Designing a nanobody against a Ycfa family protein

How does a binder cover a surface that is greasy in one place and charged right beside it? That is the problem posed by our site on a Ycfa family protein. Its strands and loops present aromatic rings and leucines alongside a glutamate, and a helix adds an arginine. Burying nonpolar groups is generally favorable, but polar groups that lose their water need new partners.

The target sequence is: MSNKLLPVPRRELIRRLGKLGFVGPFPGAGHEYMSRGLLEVRIPNPHGSDISTALLQKILKRAGISREEWFDTD

The starting nanobody is: QVQLQESGGGLVQPGGSLRLSCAASGSKTPPKGMGWYRQAPGKQRELVAAILSGGIIKYADSVKGRFTISRDNAKNTVYLQMNSLKPEDTAVYYCTALLEGDTVEYWGQGTQVTVSS

This is the structural model for those sequences.
């Protein structure tokens, strides 16, 4: 059971994206986002404590972040 | 797959103006974001201005109020109007584009801007 993605709080997602050079969150049309250069990533507001593993995986793919990069931000 | 052609660079006196253009070709769909970076001698590349998805516009703090980015949707062309130029703006300016689905930007060859008395 190596490198398994786990749910994270929204605040933790934002913190770790920041470590990877993303800035934000900024207001957008309907949702907040973070950006790095021209790349934009929508930041969910799930009204719960954690972003699910499935949603996290989608976010990381959209952001161009590998599993290794993600785990290095822990 | 995408070619970016910058134009409009040159030599200008402090306080002058230049307008950079960058046409994107070779893409079936318009890039979802376009922008300008610059690199001065001995310095790291920095984002100068960008037009992102949904029409969001960003500027580096050092150019706010002096530079204006705009985009012609029909021509897949981005422009950078540079007013009140300072010697500190001297750099190679690079056009960039991000296609839908990509996480890495395409880059042009760069155009030199030199601000000198």
């Amino acid at each position: 059971m190596s490198n398994k993605l786990l749910p994270v709080p929204r605040r933790e997602l934002i913190r770790r994206l920041g470590k990877l050079g993303f800035v934000g969150p900024f207001p957008g049309a309907g949702h907040e986002y973070m950006s790095r250069g021209l790349l934009e990533v929508r930041i969910p507001n799930p009204h719960g404590s954690d972003i699910s593993t499935a949603l996290l995986q989608k976010i990381l793919k959209r952001a161009g972040i590998s599993r290794e990069e993600w785990f290095d931000t822990d | 797959q995408v070619q970016l052609q910058e134009s409009g660079g040159g030599l200008v006196q402090p306080g002058g103006s230049l307008r950079l253009s960058c046409a994107a070709s070779g893409s079936k769909t318009p890039p979802k974001g376009m922008g300008w970076y610059r690199q001065a001698p001995g310095k790291q590349r920095e984002l100068v201005a960008a037009i992102l998805s949904g029409g969001i516009i960003k500027y580096a703090d050092s150019v706010k109020g002096r530079f204006t980015i705009s985009r012609d949707n029909a021509k897949n062309t981005v422009y950078l109007q540079m007013n009140s130029l300072k010697p500190e703006d001297t750099a190679v300016y690079y056009c960039t584009a991000l296609l839908e689905g990509d996480t890495v930007e395409y880059w042009g060859q760069g155009t030199q801007v030199t601000v000198s008395s």

All structures and effects on binding here come from a structure prediction model, so they are presumably sensible estimates, but none is measured. Residues are numbered sequentially along each chain, not by an antibody scheme.

At the start, the binder works through two loops. In CDR2, L52 rests against target L38 and E40, S53 hydrogen-bonds to target E40, I56 lies against target Y33, and K58 reaches target F26 and S35. In CDR3, L98 meets target L38 and L39, T103 touches target G64, and E105 lies against target L38 and hydrogen-bonds to its backbone. Each variant is made from the best design so far, which we call the baseline, and is compared with it.

1. We begin with K to V at position 58, in CDR2, and the variant is a far better predicted binder. The lysine lies against target F26 and hydrogen-bonds to target S35; valine keeps the ring contact and gives up the bond. Elsewhere, binder K32 gains a salt bridge to target E40, and binder S53 gains packing and a backbone hydrogen bond with target Y33, while binder L52, I56 and L98 lose some packing. A compact nonpolar group probably suits the phenylalanine better than a long charged one, and may let the whole interface settle differently. V58 joins the baseline.

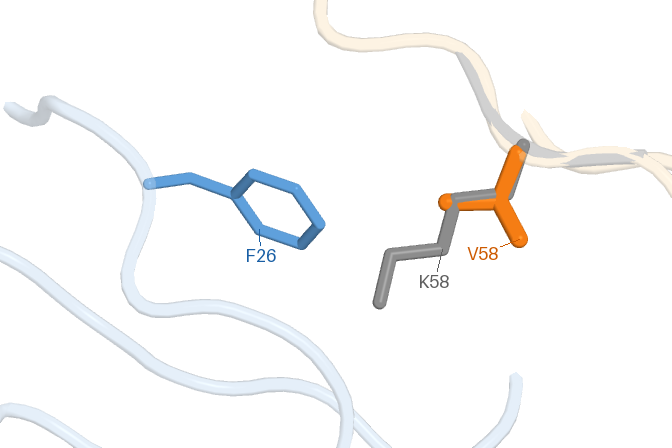
K to V at position 58 beside target F26, with the old binder laid onto the new pose, the old side chain in gray, the new one in orange and the target's residues in blue. These views use one predicted model apiece and draw its polar contacts as dashes; only those that persist from model to model count as bonds in the text.

2. With S to G at position 53, also in CDR2, the variant comes out far behind in the prediction. Serine fits against target Y33, makes backbone hydrogen bonds with target Y33 and E40, and offers its hydroxyl to that glutamate. Glycine retains only the backbone bond with the glutamate, and the salt bridge from binder K32 disappears too. New contacts elsewhere apparently cannot make up for the loss of this polar network.

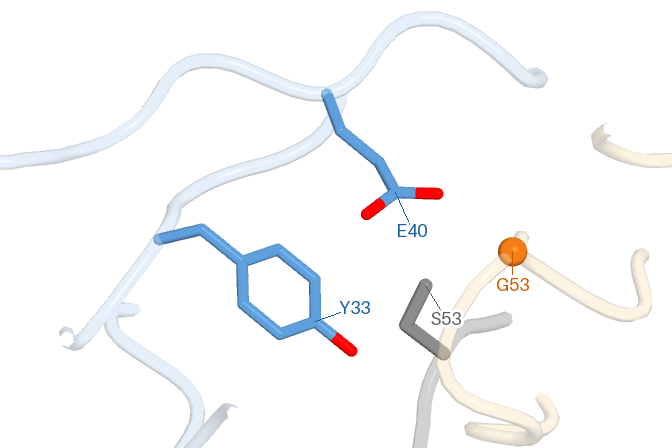
S to G at position 53, with target Y33 and E40.

3. S to T at position 53 is predicted to be tolerated, with no clear gain or loss. Threonine also carries a hydroxyl, and it reproduces the serine's contacts with target Y33 and E40, although binder T103 slips away from target L39. There seems to be room for an extra methyl group. The baseline keeps serine.

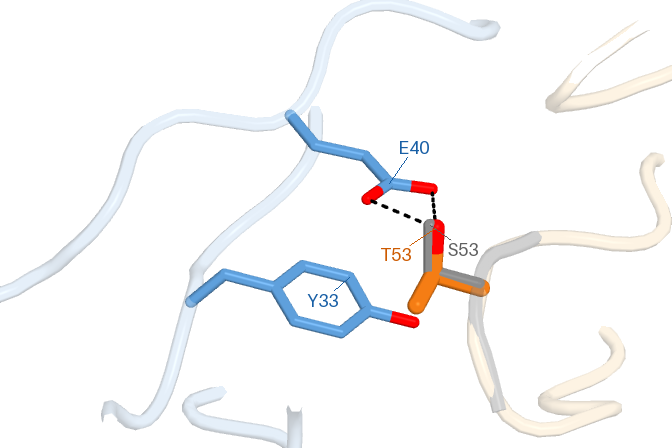
S to T at position 53, with target Y33 and E40.

4. M to W at position 34, in CDR1, gives a poorer predicted binder. Either side chain only grazes target L38, so the direct contact tells us little. However, binder K32 loses its salt bridge to target E40, and binder S53 no longer nestles against target Y33. The bulky indole may shift neighboring residues that do the binding.

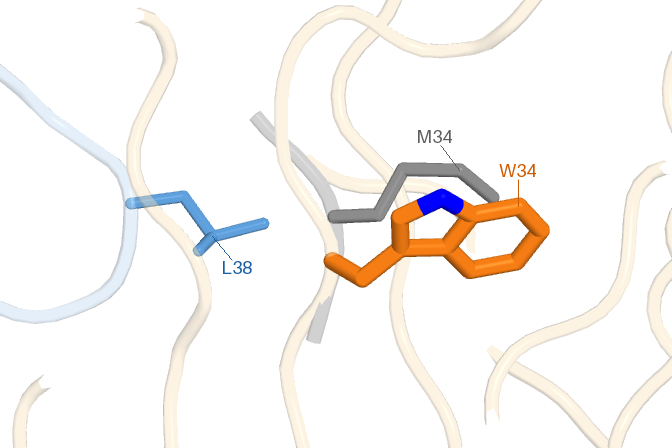
M to W at position 34, near target L38.

5. This variant combines G to W at position 35 in CDR1 with T to V at position 96 and D to Q at position 102 in CDR3. The set is predicted to be severely damaging. In the baseline, binder G35 and T96 hardly reach target L38, and binder D102 hardly reaches target R62. The variant cannot be placed reliably on the target. Crowding by the tryptophan is plausible, but we cannot separate the three edits.

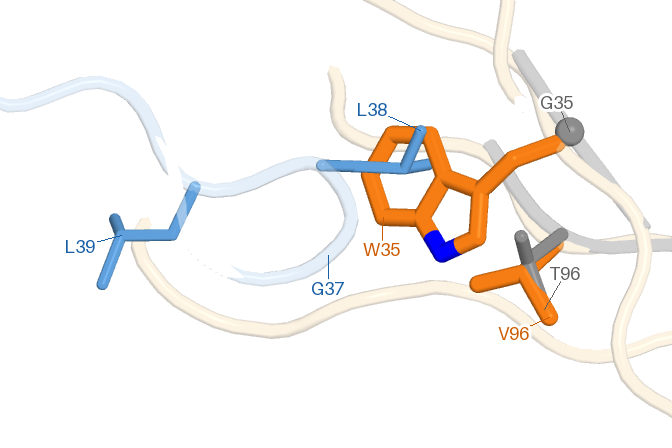
G to W at position 35 and T to V at position 96, with the variant laid onto the earlier design's pose beside target G37, L38 and L39.

6. Next come L to I at position 52 in CDR2, with L to M at position 98 and G to W at position 101 in CDR3. The variant is expected to be a much weaker binder. Both binder leucines normally touch target L38, with L52 also meeting target Y33, while binder G101 just brushes target R62. After the edits, the binding geometry is uncertain. Two of them look conservative, but either could alter the fit, so the tryptophan cannot take the blame alone.

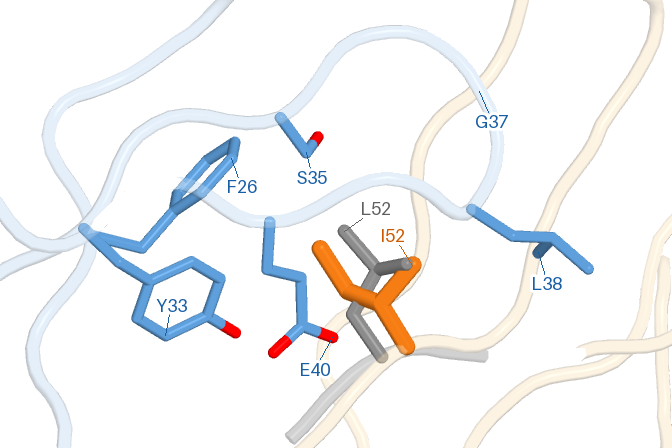
L to I at position 52, among target residues including Y33, L38 and E40.

7. I to K at position 56, in CDR2, is predicted to destabilize the complex greatly. The baseline's isoleucine sits against target F26 and P27, whereas the lysine variant finds no dependable binding position. Those two rings offer nonpolar surface and no countercharge, so the likely cost is trading a good hydrophobic fit for a charge that prefers water.

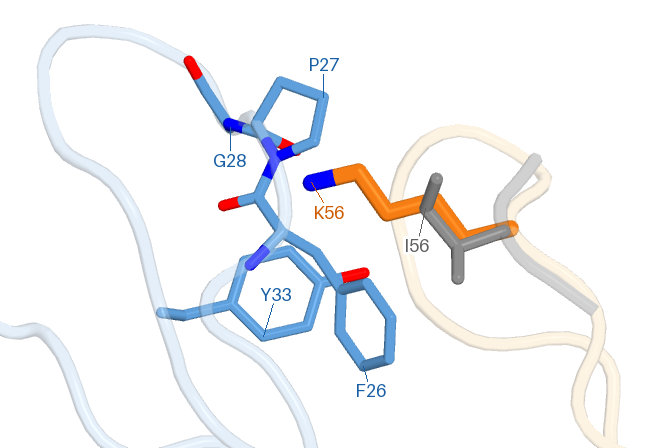
I to K at position 56, with the variant laid onto the earlier design's pose beside target F26, P27, G28 and Y33.

8. Now take G to L at position 33, S to G at position 53 and G to A at position 101, one edit in each CDR. This is a far poorer predicted binder, and its placement is unresolved. The two original glycines make only glancing contact, with target L38 and R62 respectively, while the serine bonds to target Y33 and E40. Variant 2 suggests that losing the serine could be enough for a large setback, so we learn little about the other edits.

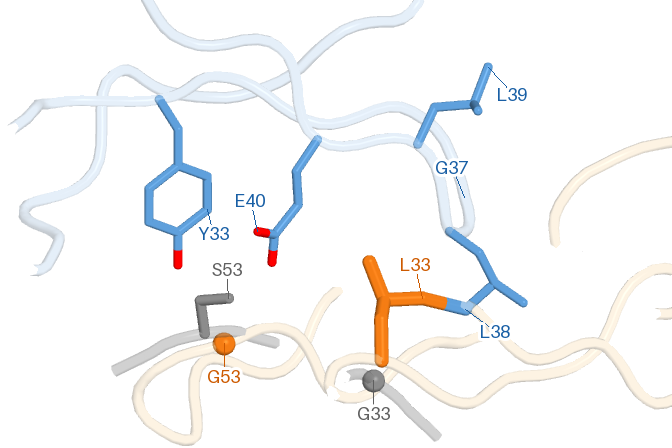
S to G at position 53 and G to L at position 33, with target residues including Y33, L38 and E40.

9. S to Y at position 53 comes out far behind in the prediction. No convincing arrangement replaces the serine's bonds with target Y33 and E40. Tyrosine has a hydroxyl too, but holds it at the far end of a large ring. Presumably this position needs its hydroxyl close to the backbone, where serine and threonine put it.

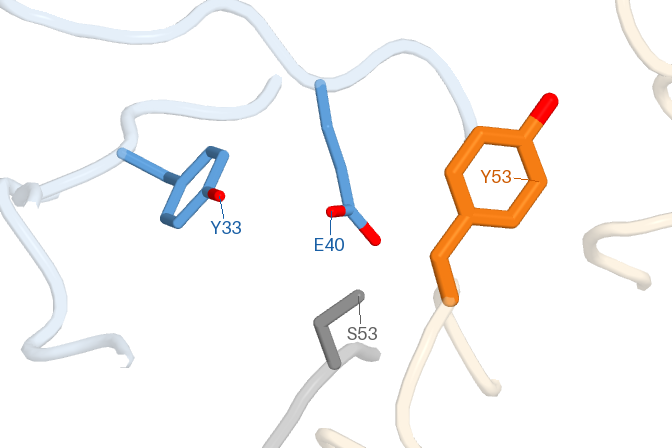
S to Y at position 53, with target Y33 and E40.

10. M to I at position 34, L to F at position 98 and T to D at position 103 together give what is expected to be a weaker binder. Binder position 34 still just skims target L38, and phenylalanine keeps the leucine's contact with that residue. In CDR3, aspartate exchanges threonine's packing against target L39 and R62 for a salt bridge with the arginine. Meanwhile, binder K32 loses its bridge to target E40, and binder E105 leaves target L38. Whichever edit is responsible, a new ion pair does not guarantee a net gain.

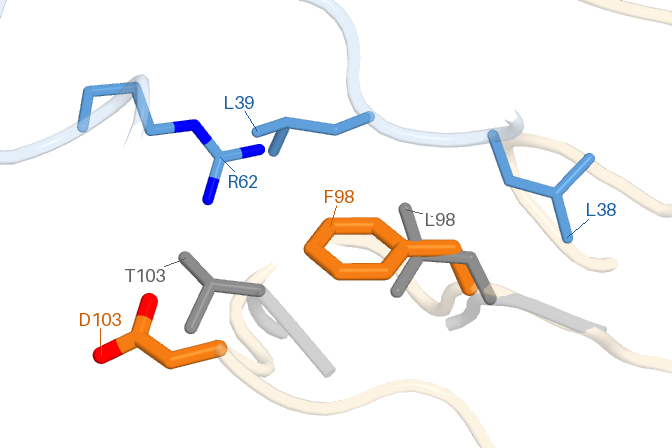
L to F at position 98 and T to D at position 103, with target L38, L39 and R62.

11. Here we have S to N at position 53, with G to R at position 101 and E to V at position 105 in CDR3. The combination is predicted to be highly damaging. It replaces the serine bonded to target Y33 and E40 and the glutamate lying against target L38, and yields no trustworthy complex to inspect. Asparagine may fit the serine's place poorly, and the new arginine may repel target R62, but neither idea is tested alone.

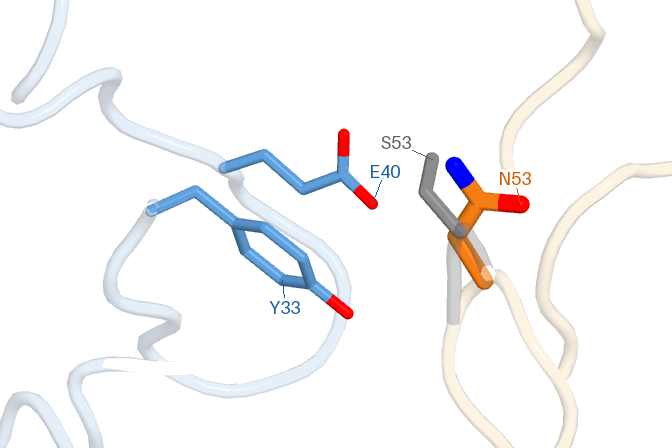
S to N at position 53, with target Y33 and E40.

12. L to F at position 52, G to F at position 101 and E to R at position 105 are together predicted to destabilize the complex severely. In the baseline, binder L52 touches target Y33 and L38, binder E105 also touches that leucine, and binder G101 grazes target R62. The variant has no well-defined position on the target, so contacts cannot tell us whether the added rings or the reversed charge matter more.

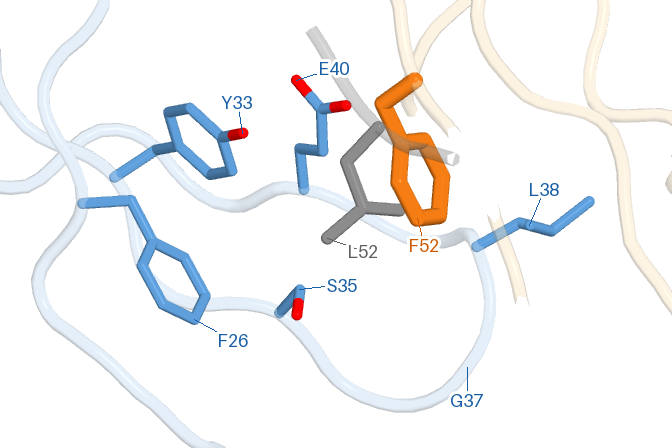
L to F at position 52, with the variant laid onto the earlier design's pose among target residues including Y33, L38 and E40.

13. S to L at position 53 is expected to make a much weaker binder. Leucine cannot supply the serine's side-chain hydrogen bond to target E40, and the model no longer settles on a binding geometry. As with tyrosine, extra bulk beside target Y33 is a likely problem, here combined with a greasy group facing a carboxylate.

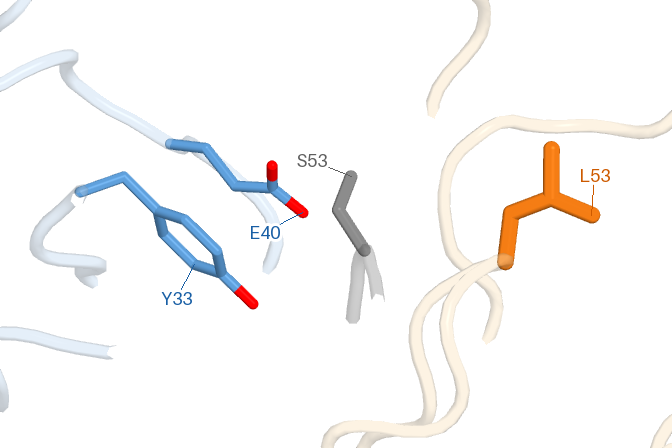
S to L at position 53, with the variant laid onto the earlier design's pose beside target Y33 and E40.

14. L to F at position 52, now on its own, gives a far poorer predicted binder. Leucine fits against target Y33 and L38, while the phenylalanine variant cannot be positioned with confidence. Both side chains are hydrophobic, so size and shape probably decide the matter. This edit could by itself account for variant 12, though that does not clear its companions.

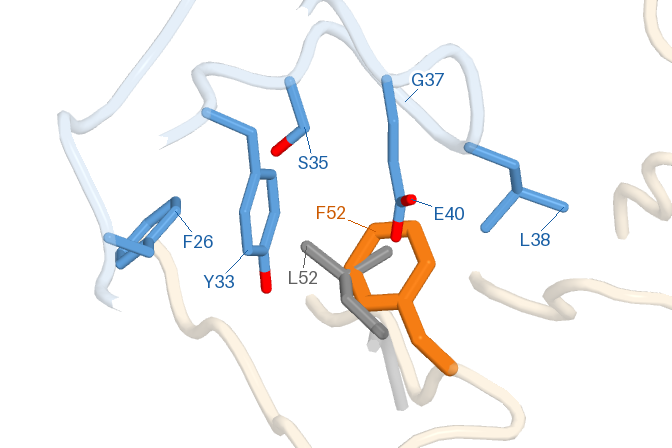
L to F at position 52, among target residues including Y33, L38 and E40.

15. G to N at position 33, in CDR1, comes out ahead in the prediction. Glycine scarcely reaches target L38. Asparagine lies against that leucine, hydrogen-bonds to its backbone and also hydrogen-bonds to target E40. The amide seems to fill unused space while giving partners to the polar groups around it. The baseline now carries N33 as well as V58.

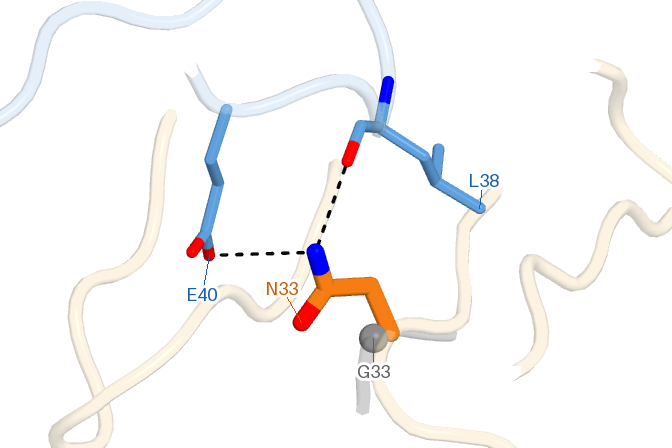
G to N at position 33, with target L38 and E40.

16. K to S at position 28, also in CDR1, comes out about level in the prediction. Neither residue makes lasting contact with the target, which is probably why removing the charge matters so little. The baseline keeps its lysine.

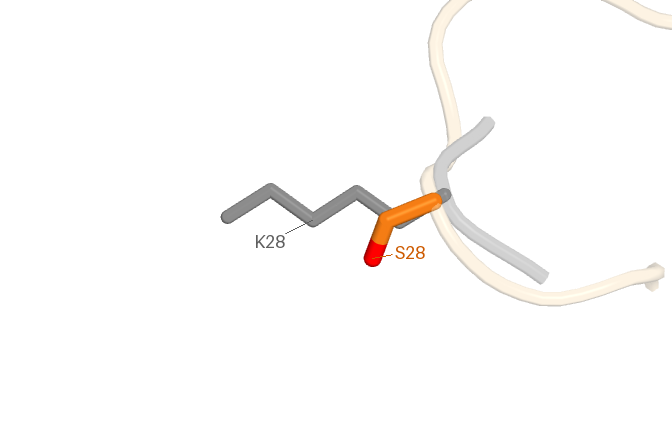
K to S at position 28, with no target residue close enough to be drawn.

17. L to M at position 99, in CDR3, is predicted to leave the complex about as stable as before. Neither leucine nor methionine engages the target consistently, a reminder that a residue can belong to a binding loop without being part of the interface. The edit is not carried forward.

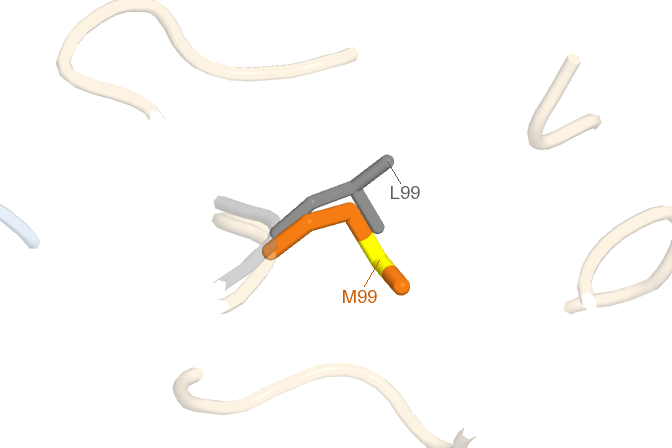
L to M at position 99, with no target residue near enough to be shown.

18. N to A at position 33 is expected to give a weaker binder. Alanine still touches target L38, but loses the hydrogen bonds to that residue's backbone and to target E40. Binder T103 also parts from target L39. This supports the view that asparagine contributes through its amide, beyond simply occupying space, and N33 stays.

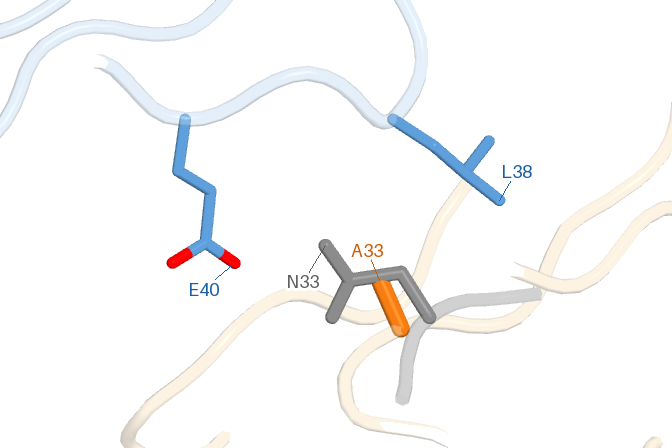
N to A at position 33, with target L38 and E40.

19. This variant joins S to T at position 53 and I to T at position 57 in CDR2 with L to S at position 98 in CDR3. It is a better predicted binder. Binder T53 preserves the contacts with target Y33 and E40, position 57 has no persistent target contact before or after, and S98 still touches target L38. The contacts change elsewhere: binder E100 and G101 gain backbone hydrogen bonds with target R62, and G101 pairs backbone to backbone with target E40, while binder L52 and E105 release target L38. A smaller residue at 98 may let CDR3 settle closer, but that edit is not isolated, and T53 alone is neutral on an earlier baseline. All three edits are kept.

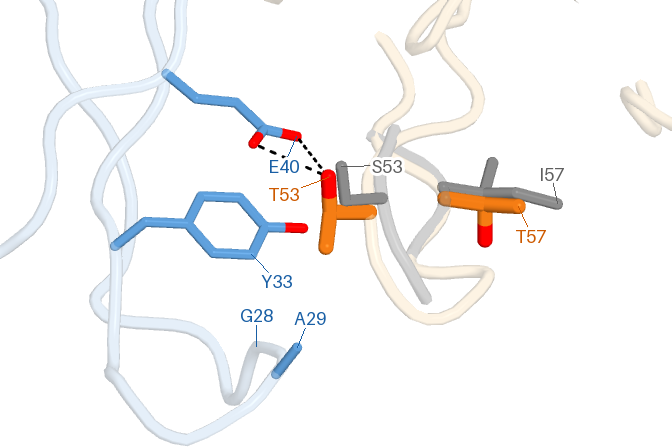
S to T at position 53 and I to T at position 57, with target G28, A29, Y33 and E40.

Variant 19 is the best design overall, differing from the start by N33, T53, T57, V58 and S98. It is a far better predicted binder than the starting nanobody, and its interface is modelled with confidence.

Its sequence is: QVQLQESGGGLVQPGGSLRLSCAASGSKTPPKNMGWYRQAPGKQRELVAAILTGGITVYADSVKGRFTISRDNAKNTVYLQMNSLKPEDTAVYYCTASLEGDTVEYWGQGTQVTVSS

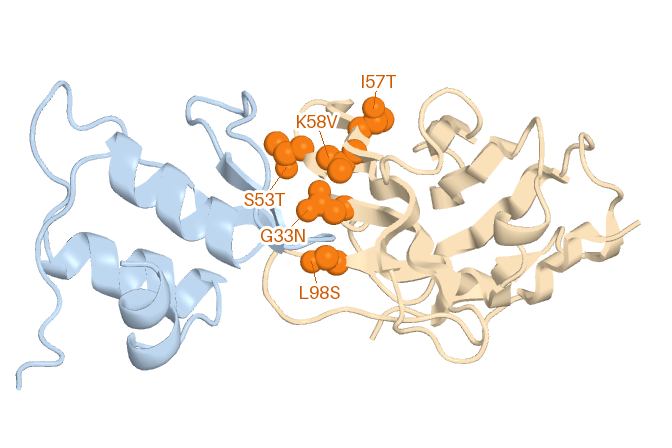
The whole final complex, with the target in pale blue, the binder in pale orange and the side chains that differ from the start as orange spheres.

So what does this target want from a binder? Over its nonpolar surface, the predictions favor aliphatic side chains: valine at 58 against target V23 and F26, isoleucine at 56 against target F26 and P27, and leucine at 52 against target Y33. Around target E40, they favor well-placed polar partners: serine or threonine at 53, asparagine at 33, which also bonds to the backbone of target L38, and a salt bridge from binder K32. In the best design, CDR3 adds backbone hydrogen bonds with target E40 and R62. Keeping glycine at 101 therefore looks prudent, although its replacements appear only alongside other edits.

The predictions argue against lysine at 56 or 58, phenylalanine at 52, tryptophan at 34, losing the amide at 33, and either glycine or a large side chain at 53. They favor a binder that covers the target's rings with modestly sized nonpolar groups and meets its glutamate with short hydrogen-bonding ones.